The binder covers a largely acidic surface on a DUF4325 domain-containing protein from Vibrio. Most of this patch is made of loops, where glutamates and aspartates lie among tyrosines, next to a pair of serines in a helix. The binder, a 71-residue miniprotein, meets it with its second and third helices and the loop between them.

Target sequence: MDTLLLGGFMTDVKVLTVSEYTTEPYGRYIDDGDGNGEEYRTDYIMPILKKGHNLIIKLDGVEDEYGSSFVVEAFANLIRKENMTYDEVKQRITFISDHQDWLDEIEYYLTEAKNDIHKRILMHG

Starting binder sequence: MEELFREFLRLVAEDDSSVEAYRALARRFDRAADDAKPSHPEYRIYINMIRIAYRRYRALRREREERRNAQ

Backbone model:
Amino acid sequence: MDTLLLGGFMTDVKVLTVSEYTTEPYGRYIDDGDGNGEEYRTDYIMPILKKGHNLIIKLDGVEDEYGSSFVVEAFANLIRKENMTYDEVKQRITFISDHQDWLDEIEYYLTEAKNDIHKRILMHG
Amino acid sequence: MEELFREFLRLVAEDDSSVEAYRALARRFDRAADDAKPSHPEYRIYINMIRIAYRRYRALRREREERRNAQ
């Protein structure tokens, strides 16, 4: 009877609140300075996902709104840069907001990333 | 790029009744950054201008609220 395998493989749900990282989510790359999507993806989102956890991302609490550069780099580029399919992103991550337009924007960019990957496959096929 | 930067300077020089214009301009800089490649010499200017425009929008919005509350 060995509990190491059971303890090491239990999936948990973790919560991230973007406003705890930044209240000004406008940048794209680490070199853009604080509040960038690259750092949020690589240092906040991906470590949780790589441990096998599912993730809730709370969007509310930022000062104004999300910049599209942040949304694309933090969320859509999970598909383009982290080898996740659209279906995996939808299964693993739940976005929470009272702002339906922010949720719609994220969905738009996730779908765009899905289509970009499918286009690349067709061009090589 | 020069057009967006000139518009920002114009807003700064004018009477600031156009608080919402800074939000709209931030969105235009954001679009320009999305369209540019990171190696483009103007890319970092676009990213910085998003931050500057939103911070100005926020400051002016709060100033308007303070004036209303003082009346």

All structures and binding effects here are computed rather than measured, and could be mistaken. Each round makes one or two swaps in the running best, initially the starting design, and is judged against it.

## Round 1: I50N and Y54F

Q: Do I50N and Y54F together hurt binding?

A: Yes, predicted binding falls sharply. In binder helix 3, Ile50 and Tyr54 both rest against target Tyr26, while Tyr54 also touches target Asp64 and hydrogen-bonds to Glu65. The pair removes a nonpolar contact surface and a hydroxyl, and the variant cannot be reliably placed. Either swap could be responsible.

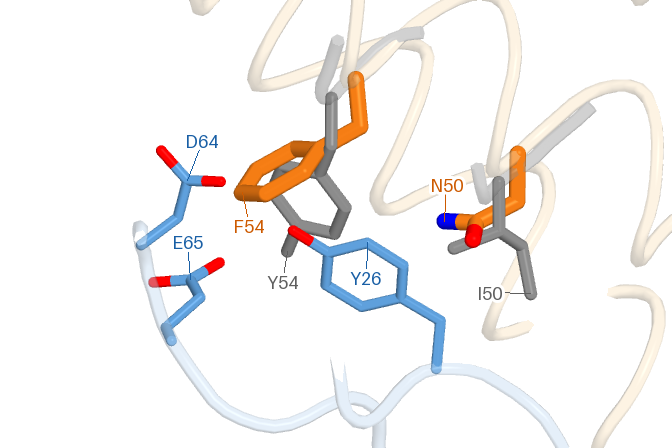
Y54F and I50N overlaid on the earlier pose near target Tyr26, Asp64 and Glu65, with old side chains gray, new ones orange and target residues blue. Throughout, dashed lines are the polar contacts of just the one model drawn; the text follows the consensus of the predictions, so the two can differ.

## Round 2: Y54R

Q: Is Y54R worth making?

A: Probably not; binding is predicted to drop steeply, and no convincing bound arrangement emerges. Arginine might seem suited to target Asp64 and Glu65, but its charge apparently cannot replace an aromatic ring fitted against target Tyr26.

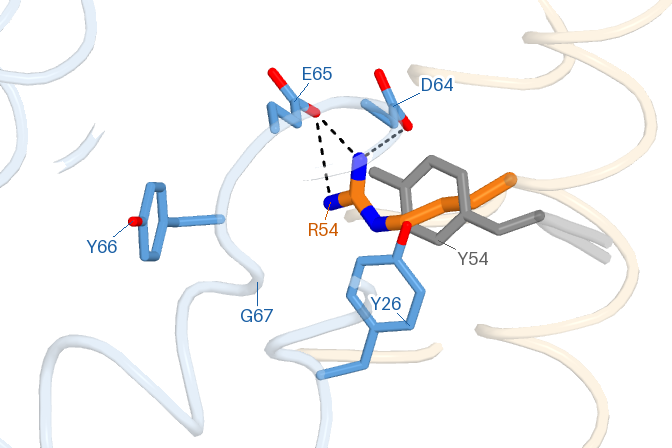
Y54R beside target Tyr26, Asp64 and Glu65.

## Round 3: R27Q and Y43W

Q: Would R27Q with Y43W strengthen the binder's grip?

A: No, the modelled grip weakens. Binder position 27, in helix 2, trades its salt bridge to target Glu65 for a hydrogen bond. In helix 3, Trp43 keeps tyrosine's contact with target Tyr29 and hydrogen bond to Asp32, but leans on Arg28 instead of Asp32. Binder Arg44 also loses a hydrogen bond. The missing charge may matter, though the swaps' effects cannot be separated.

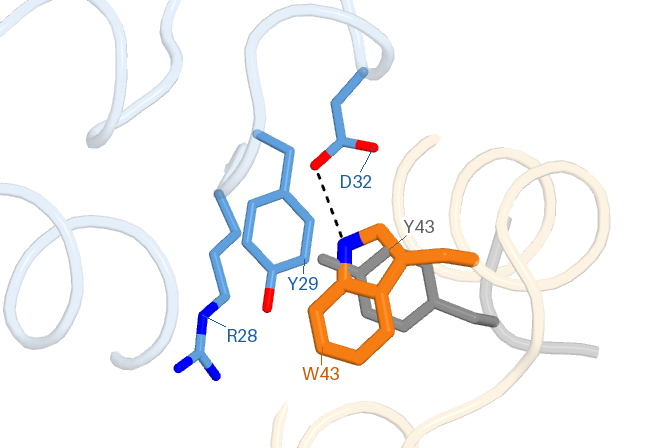
Y43W beside target Arg28, Tyr29 and Asp32.

## Round 4: R44Y and Y57M

Q: Does the variant with R44Y and Y57M represent an improvement?

A: No, a predicted regression. In binder helix 3, Arg44 hydrogen-bonds to the backbone of target Asp31, whereas Tyr44 only grazes Asp31 and Asp32. Binder Met57 lies against target Asp64, as tyrosine does. Binder Arg58 loses its hydrogen bond to target Tyr26, so the cost may be partly indirect.

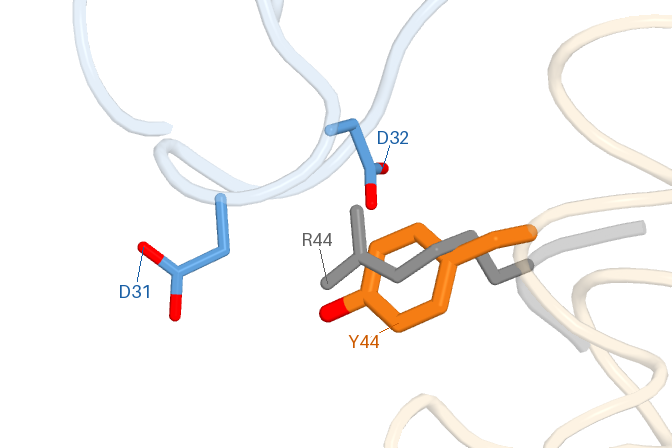
R44Y beside target Asp31 and Asp32.

## Round 5: R55K

Q: After R55K, does the binder bind more or less avidly?

A: Far less avidly, by prediction. Arg55, in binder helix 3, forms a salt bridge with target Glu24, and the lysine variant finds no dependable pose. Since the charge is kept, arginine's reach or its broad hydrogen-bonding guanidinium group probably matters.

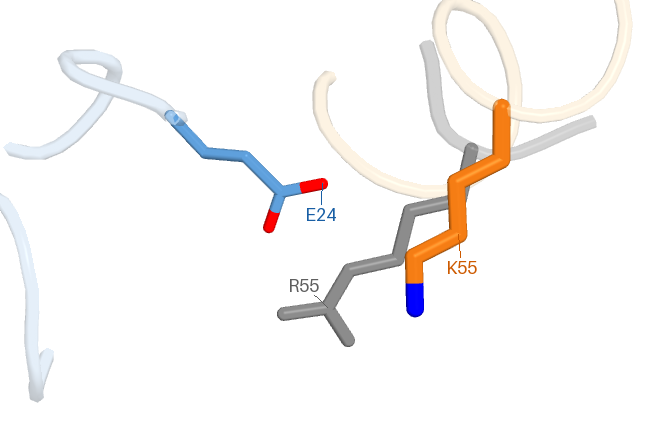
R55K beside target Glu24.

## Round 6: R27I

Q: Does R27I hurt binding?

A: Yes, it is predicted to hurt. Binder Arg27 pairs with target Glu65, while the shorter, uncharged isoleucine makes no lasting contact. Made alone, this swap suggests that the salt bridge contributes.

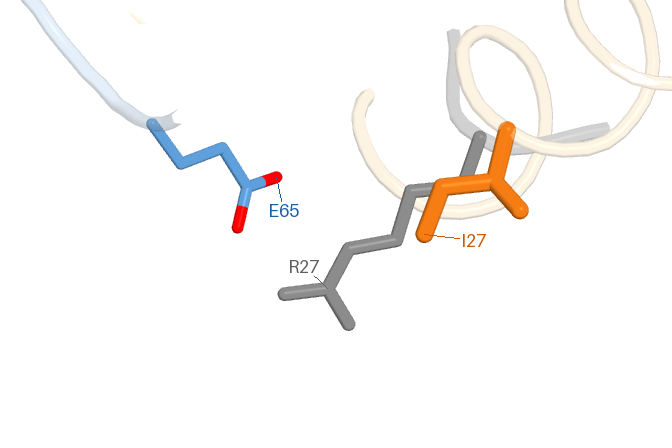
R27I beside target Glu65.

## Round 7: R58Y

Q: Is R58Y a worthwhile swap?

A: Probably not; a large loss of binding is expected. Arg58, in binder helix 3, forms salt bridges with target Glu24, Glu63 and Asp64 and hydrogen-bonds to Tyr26. With tyrosine the binder's placement becomes uncertain, plausibly because a neutral ring cannot balance the clustered acids.

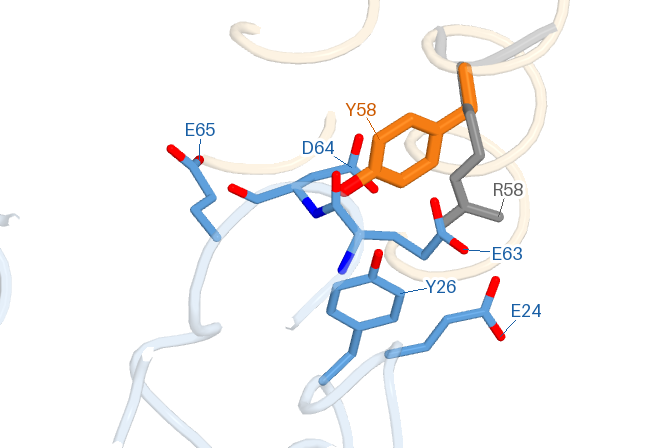
R58Y overlaid on the earlier pose near target Glu24, Tyr26, Glu63 and Asp64.

## Round 8: R51M

Q: Would R51M tighten the grip on the target?

A: No, the predicted grip loosens. Arg51, in binder helix 3, hydrogen-bonds to the backbone of target Asp32. Methionine settles against target Tyr26 instead, a nonpolar contact that apparently does not repay the lost bond and charge.

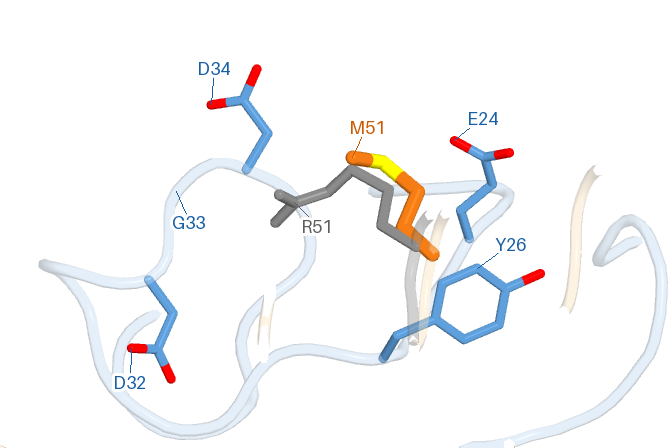
R51M beside target Glu24, Tyr26, Asp32 and Asp34.

## Round 9: D30V

Q: Is the D30V variant an improvement?

A: No, it is a large computed regression. Asp30, in binder helix 2, nestles against target Gly67 and Ser68 and hydrogen-bonds to the backbones and side chains of Ser68 and Ser69. Valine's side chain cannot accept hydrogen bonds, which may explain why no credible complex results.

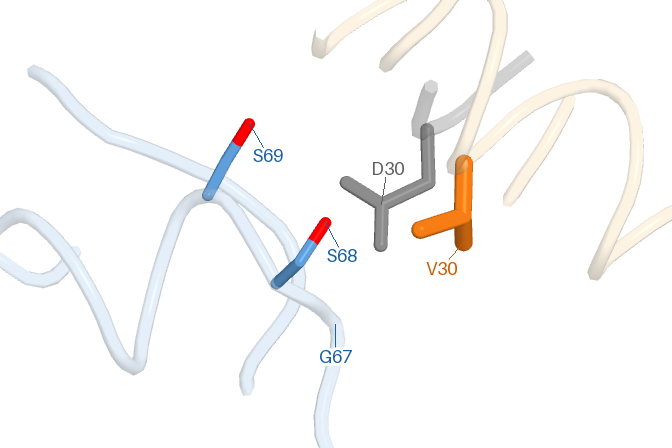
D30V beside target Gly67, Ser68 and Ser69.

## Round 10: R27Y and Y54Q

Q: After R27Y and Y54Q, is binding more or less avid?

A: Much less avid, as modelled, with no well-defined pose. The pair removes binder Arg27's charge beside target Glu65 and binder Tyr54's ring against target Tyr26. Earlier single swaps suggest both losses could contribute.

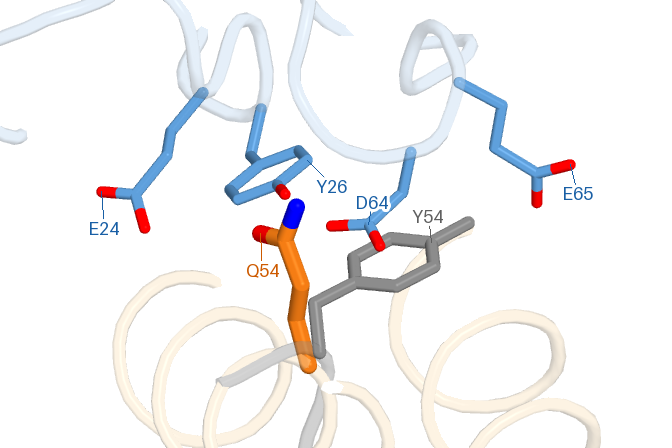
Y54Q overlaid on the earlier pose near target Glu24, Tyr26, Asp64 and Glu65.

## Round 11: D30F

Q: Does D30F harm binding?

A: Yes, severely, in the prediction. Phenylalanine replaces binder Asp30's hydrogen-bonding group with a bulky ring, and the binder again lacks a trustworthy position. Small and large hydrophobic residues both fare badly, suggesting that the target's serines need a polar partner here.

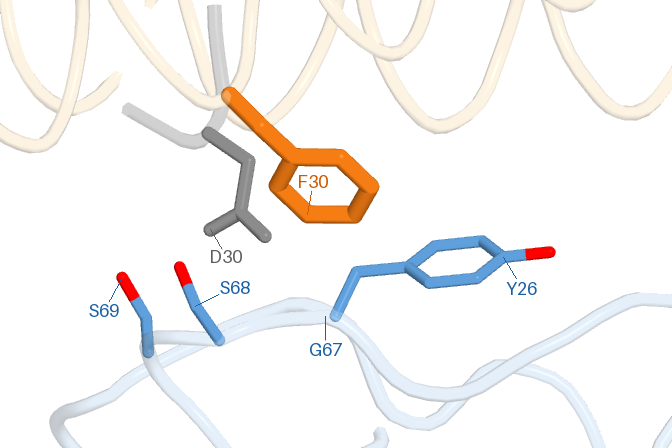
D30F beside target Tyr26, Gly67, Ser68 and Ser69.

## Round 12: R55A

Q: What about R55A, is it worth it?

A: Probably not; predicted binding falls a long way. Alanine loses the salt bridge to target Glu24 and holds no steady contact, while binder Asp30 loses a hydrogen bond to target Ser69. Together with R55K, this points to a specific need for arginine.

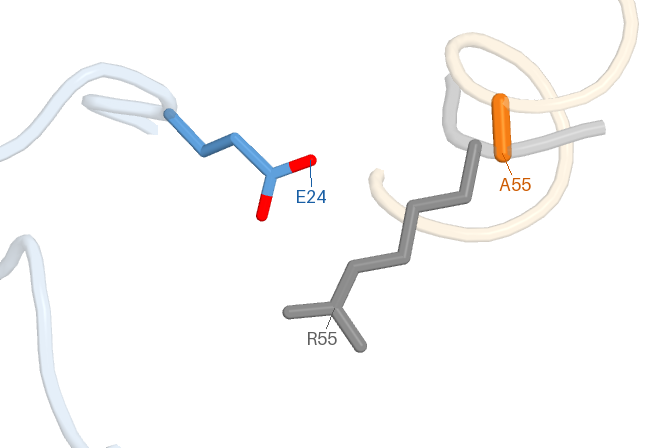
R55A beside target Glu24.

## Round 13: A24D and H40R

Q: Would A24D with H40R strengthen the grip?

A: Yes, it strengthens predicted binding. Neither binder position 24, in helix 2, nor position 40, in the loop, consistently touches the target before or after, and binder Arg23 even loses its salt bridge to target Glu65. The contacts do not explain the gain. Both swaps enter the running best.

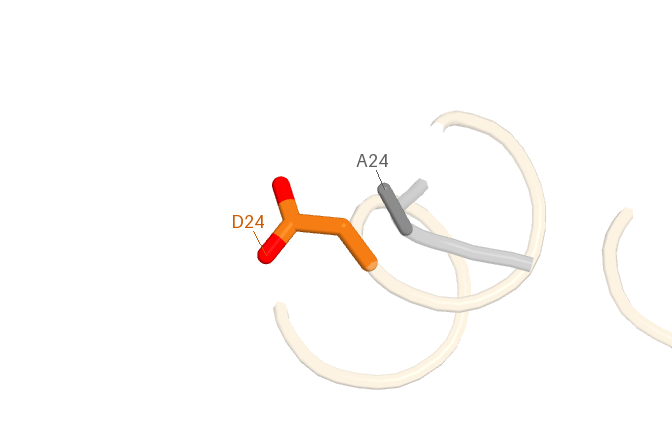
A24D, with no target residue near enough to draw.

## Round 14: I47V

Q: Does the I47V variant improve on the running best?

A: Yes, an improvement is predicted, and the swap is kept. At position 47 in binder helix 3, both isoleucine and valine sit against target Asp32. Valine, one carbon smaller, may fit more comfortably, but the unchanged contact offers no clear reason.

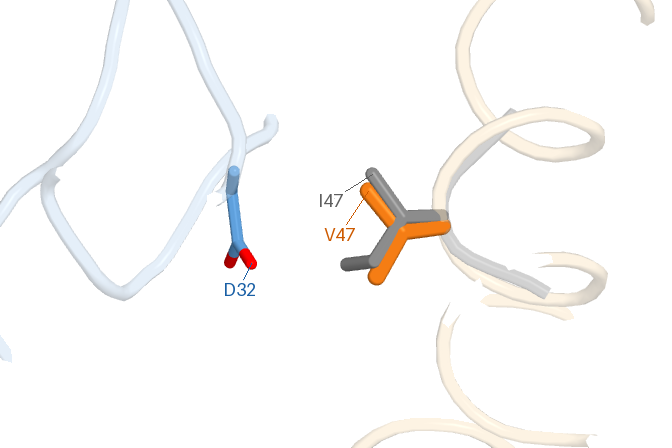
I47V beside target Asp32.

## Round 15: D34M

Q: After D34M, does the binder hold the target more or less avidly?

A: More avidly, the prediction suggests. Asp34, in binder helix 2, forms a salt bridge with target Arg28. Methionine gives this up to lie against target Ser68 and Ser69, and binder Asp30 gains packing against Ser68. Close packing may be worth more here than a charge pair that must compete with water. D34M joins the running best.

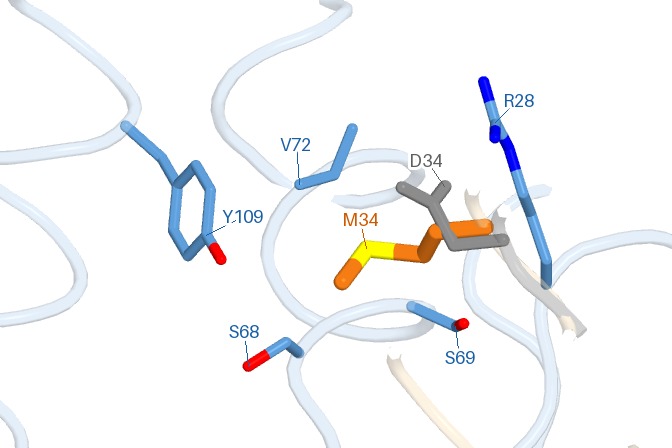
D34M beside target Arg28, Ser68, Ser69, Val72 and Tyr109.

## Round 16: R27N and Y43K

Q: Do R27N and Y43K hurt binding?

A: Yes, computed binding suffers greatly. Binder Asn27 only brushes target Glu65, losing the salt bridge. Binder Lys43 still meets target Tyr29 but drops tyrosine's contacts with Asp32. Elsewhere, binder Asp30 loses its hydrogen bonds to target Ser69, and binder Pro38 leaves Tyr29. Binder Arg23 regains its bridge to Glu65 and Met34 reaches target Val72 and Tyr109, apparently without making up the difference.

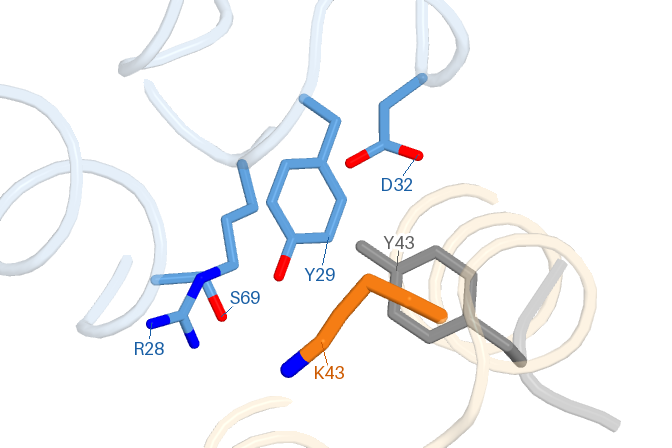
Y43K beside target Arg28, Tyr29, Asp32 and Ser69.

## Round 17: R23H and R58K

Q: Are R23H and R58K worth making together?

A: Probably not; a steep fall in binding is predicted. In binder helix 2, His23 keeps arginine's contact with target Glu65 and adds a hydrogen bond. Binder Lys58 retains the salt bridges but loses packing against target Glu24 and the hydrogen bond to Tyr26. Target Asp64 also loses its packing with binder Tyr57 and its bridge to binder Arg61. Arginine at 58 may organize this region, though R23H could share the blame.

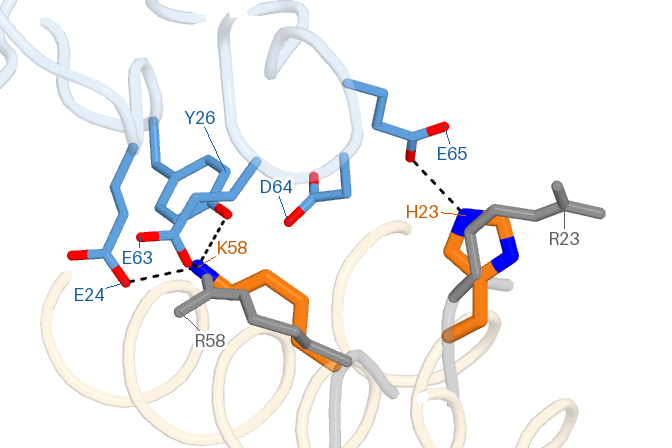
R58K and R23H beside target Glu24, Tyr26, Glu63, Asp64 and Glu65.

## The resulting design

The best design overall comes from round 15 and carries A24D, H40R, I47V and D34M. It is predicted to bind far better than the start, with a confidently modelled interface.

Final binder sequence: MEELFREFLRLVAEDDSSVEAYRDLARRFDRAAMDAKPSRPEYRIYVNMIRIAYRRYRALRREREERRNAQ

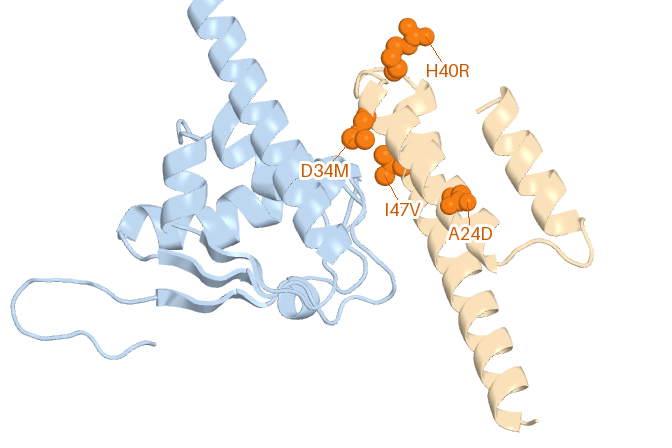
The whole final complex, with the target pale blue, the binder pale orange and the side chains changed from the start as orange spheres.

## What this target wants

The predictions favor arginines facing the target's acidic loops, above all binder Arg55 against target Glu24 and binder Arg58 among target Glu24, Glu63 and Asp64. Binder Arg27 and Arg51 give further support. Two other anchors stand out: an aromatic tyrosine at binder position 54, against target Tyr26 and Glu65, and a short hydrogen-bond acceptor, aspartate, at position 30, against target Ser68 and Ser69.

Around these, the predictions prefer methionine at binder position 34, valine at 47, and Asp24 with Arg40 as a pair. Binder Tyr43, Arg44, Ile50 and Tyr57 seem prudent to keep, although each is changed only alongside another swap. The changes to avoid are hydrophobic residues at 30, losing the ring at 54, neutralizing the arginines at 27, 51, 55 or 58, and substituting lysine for arginine at 55 and possibly 58.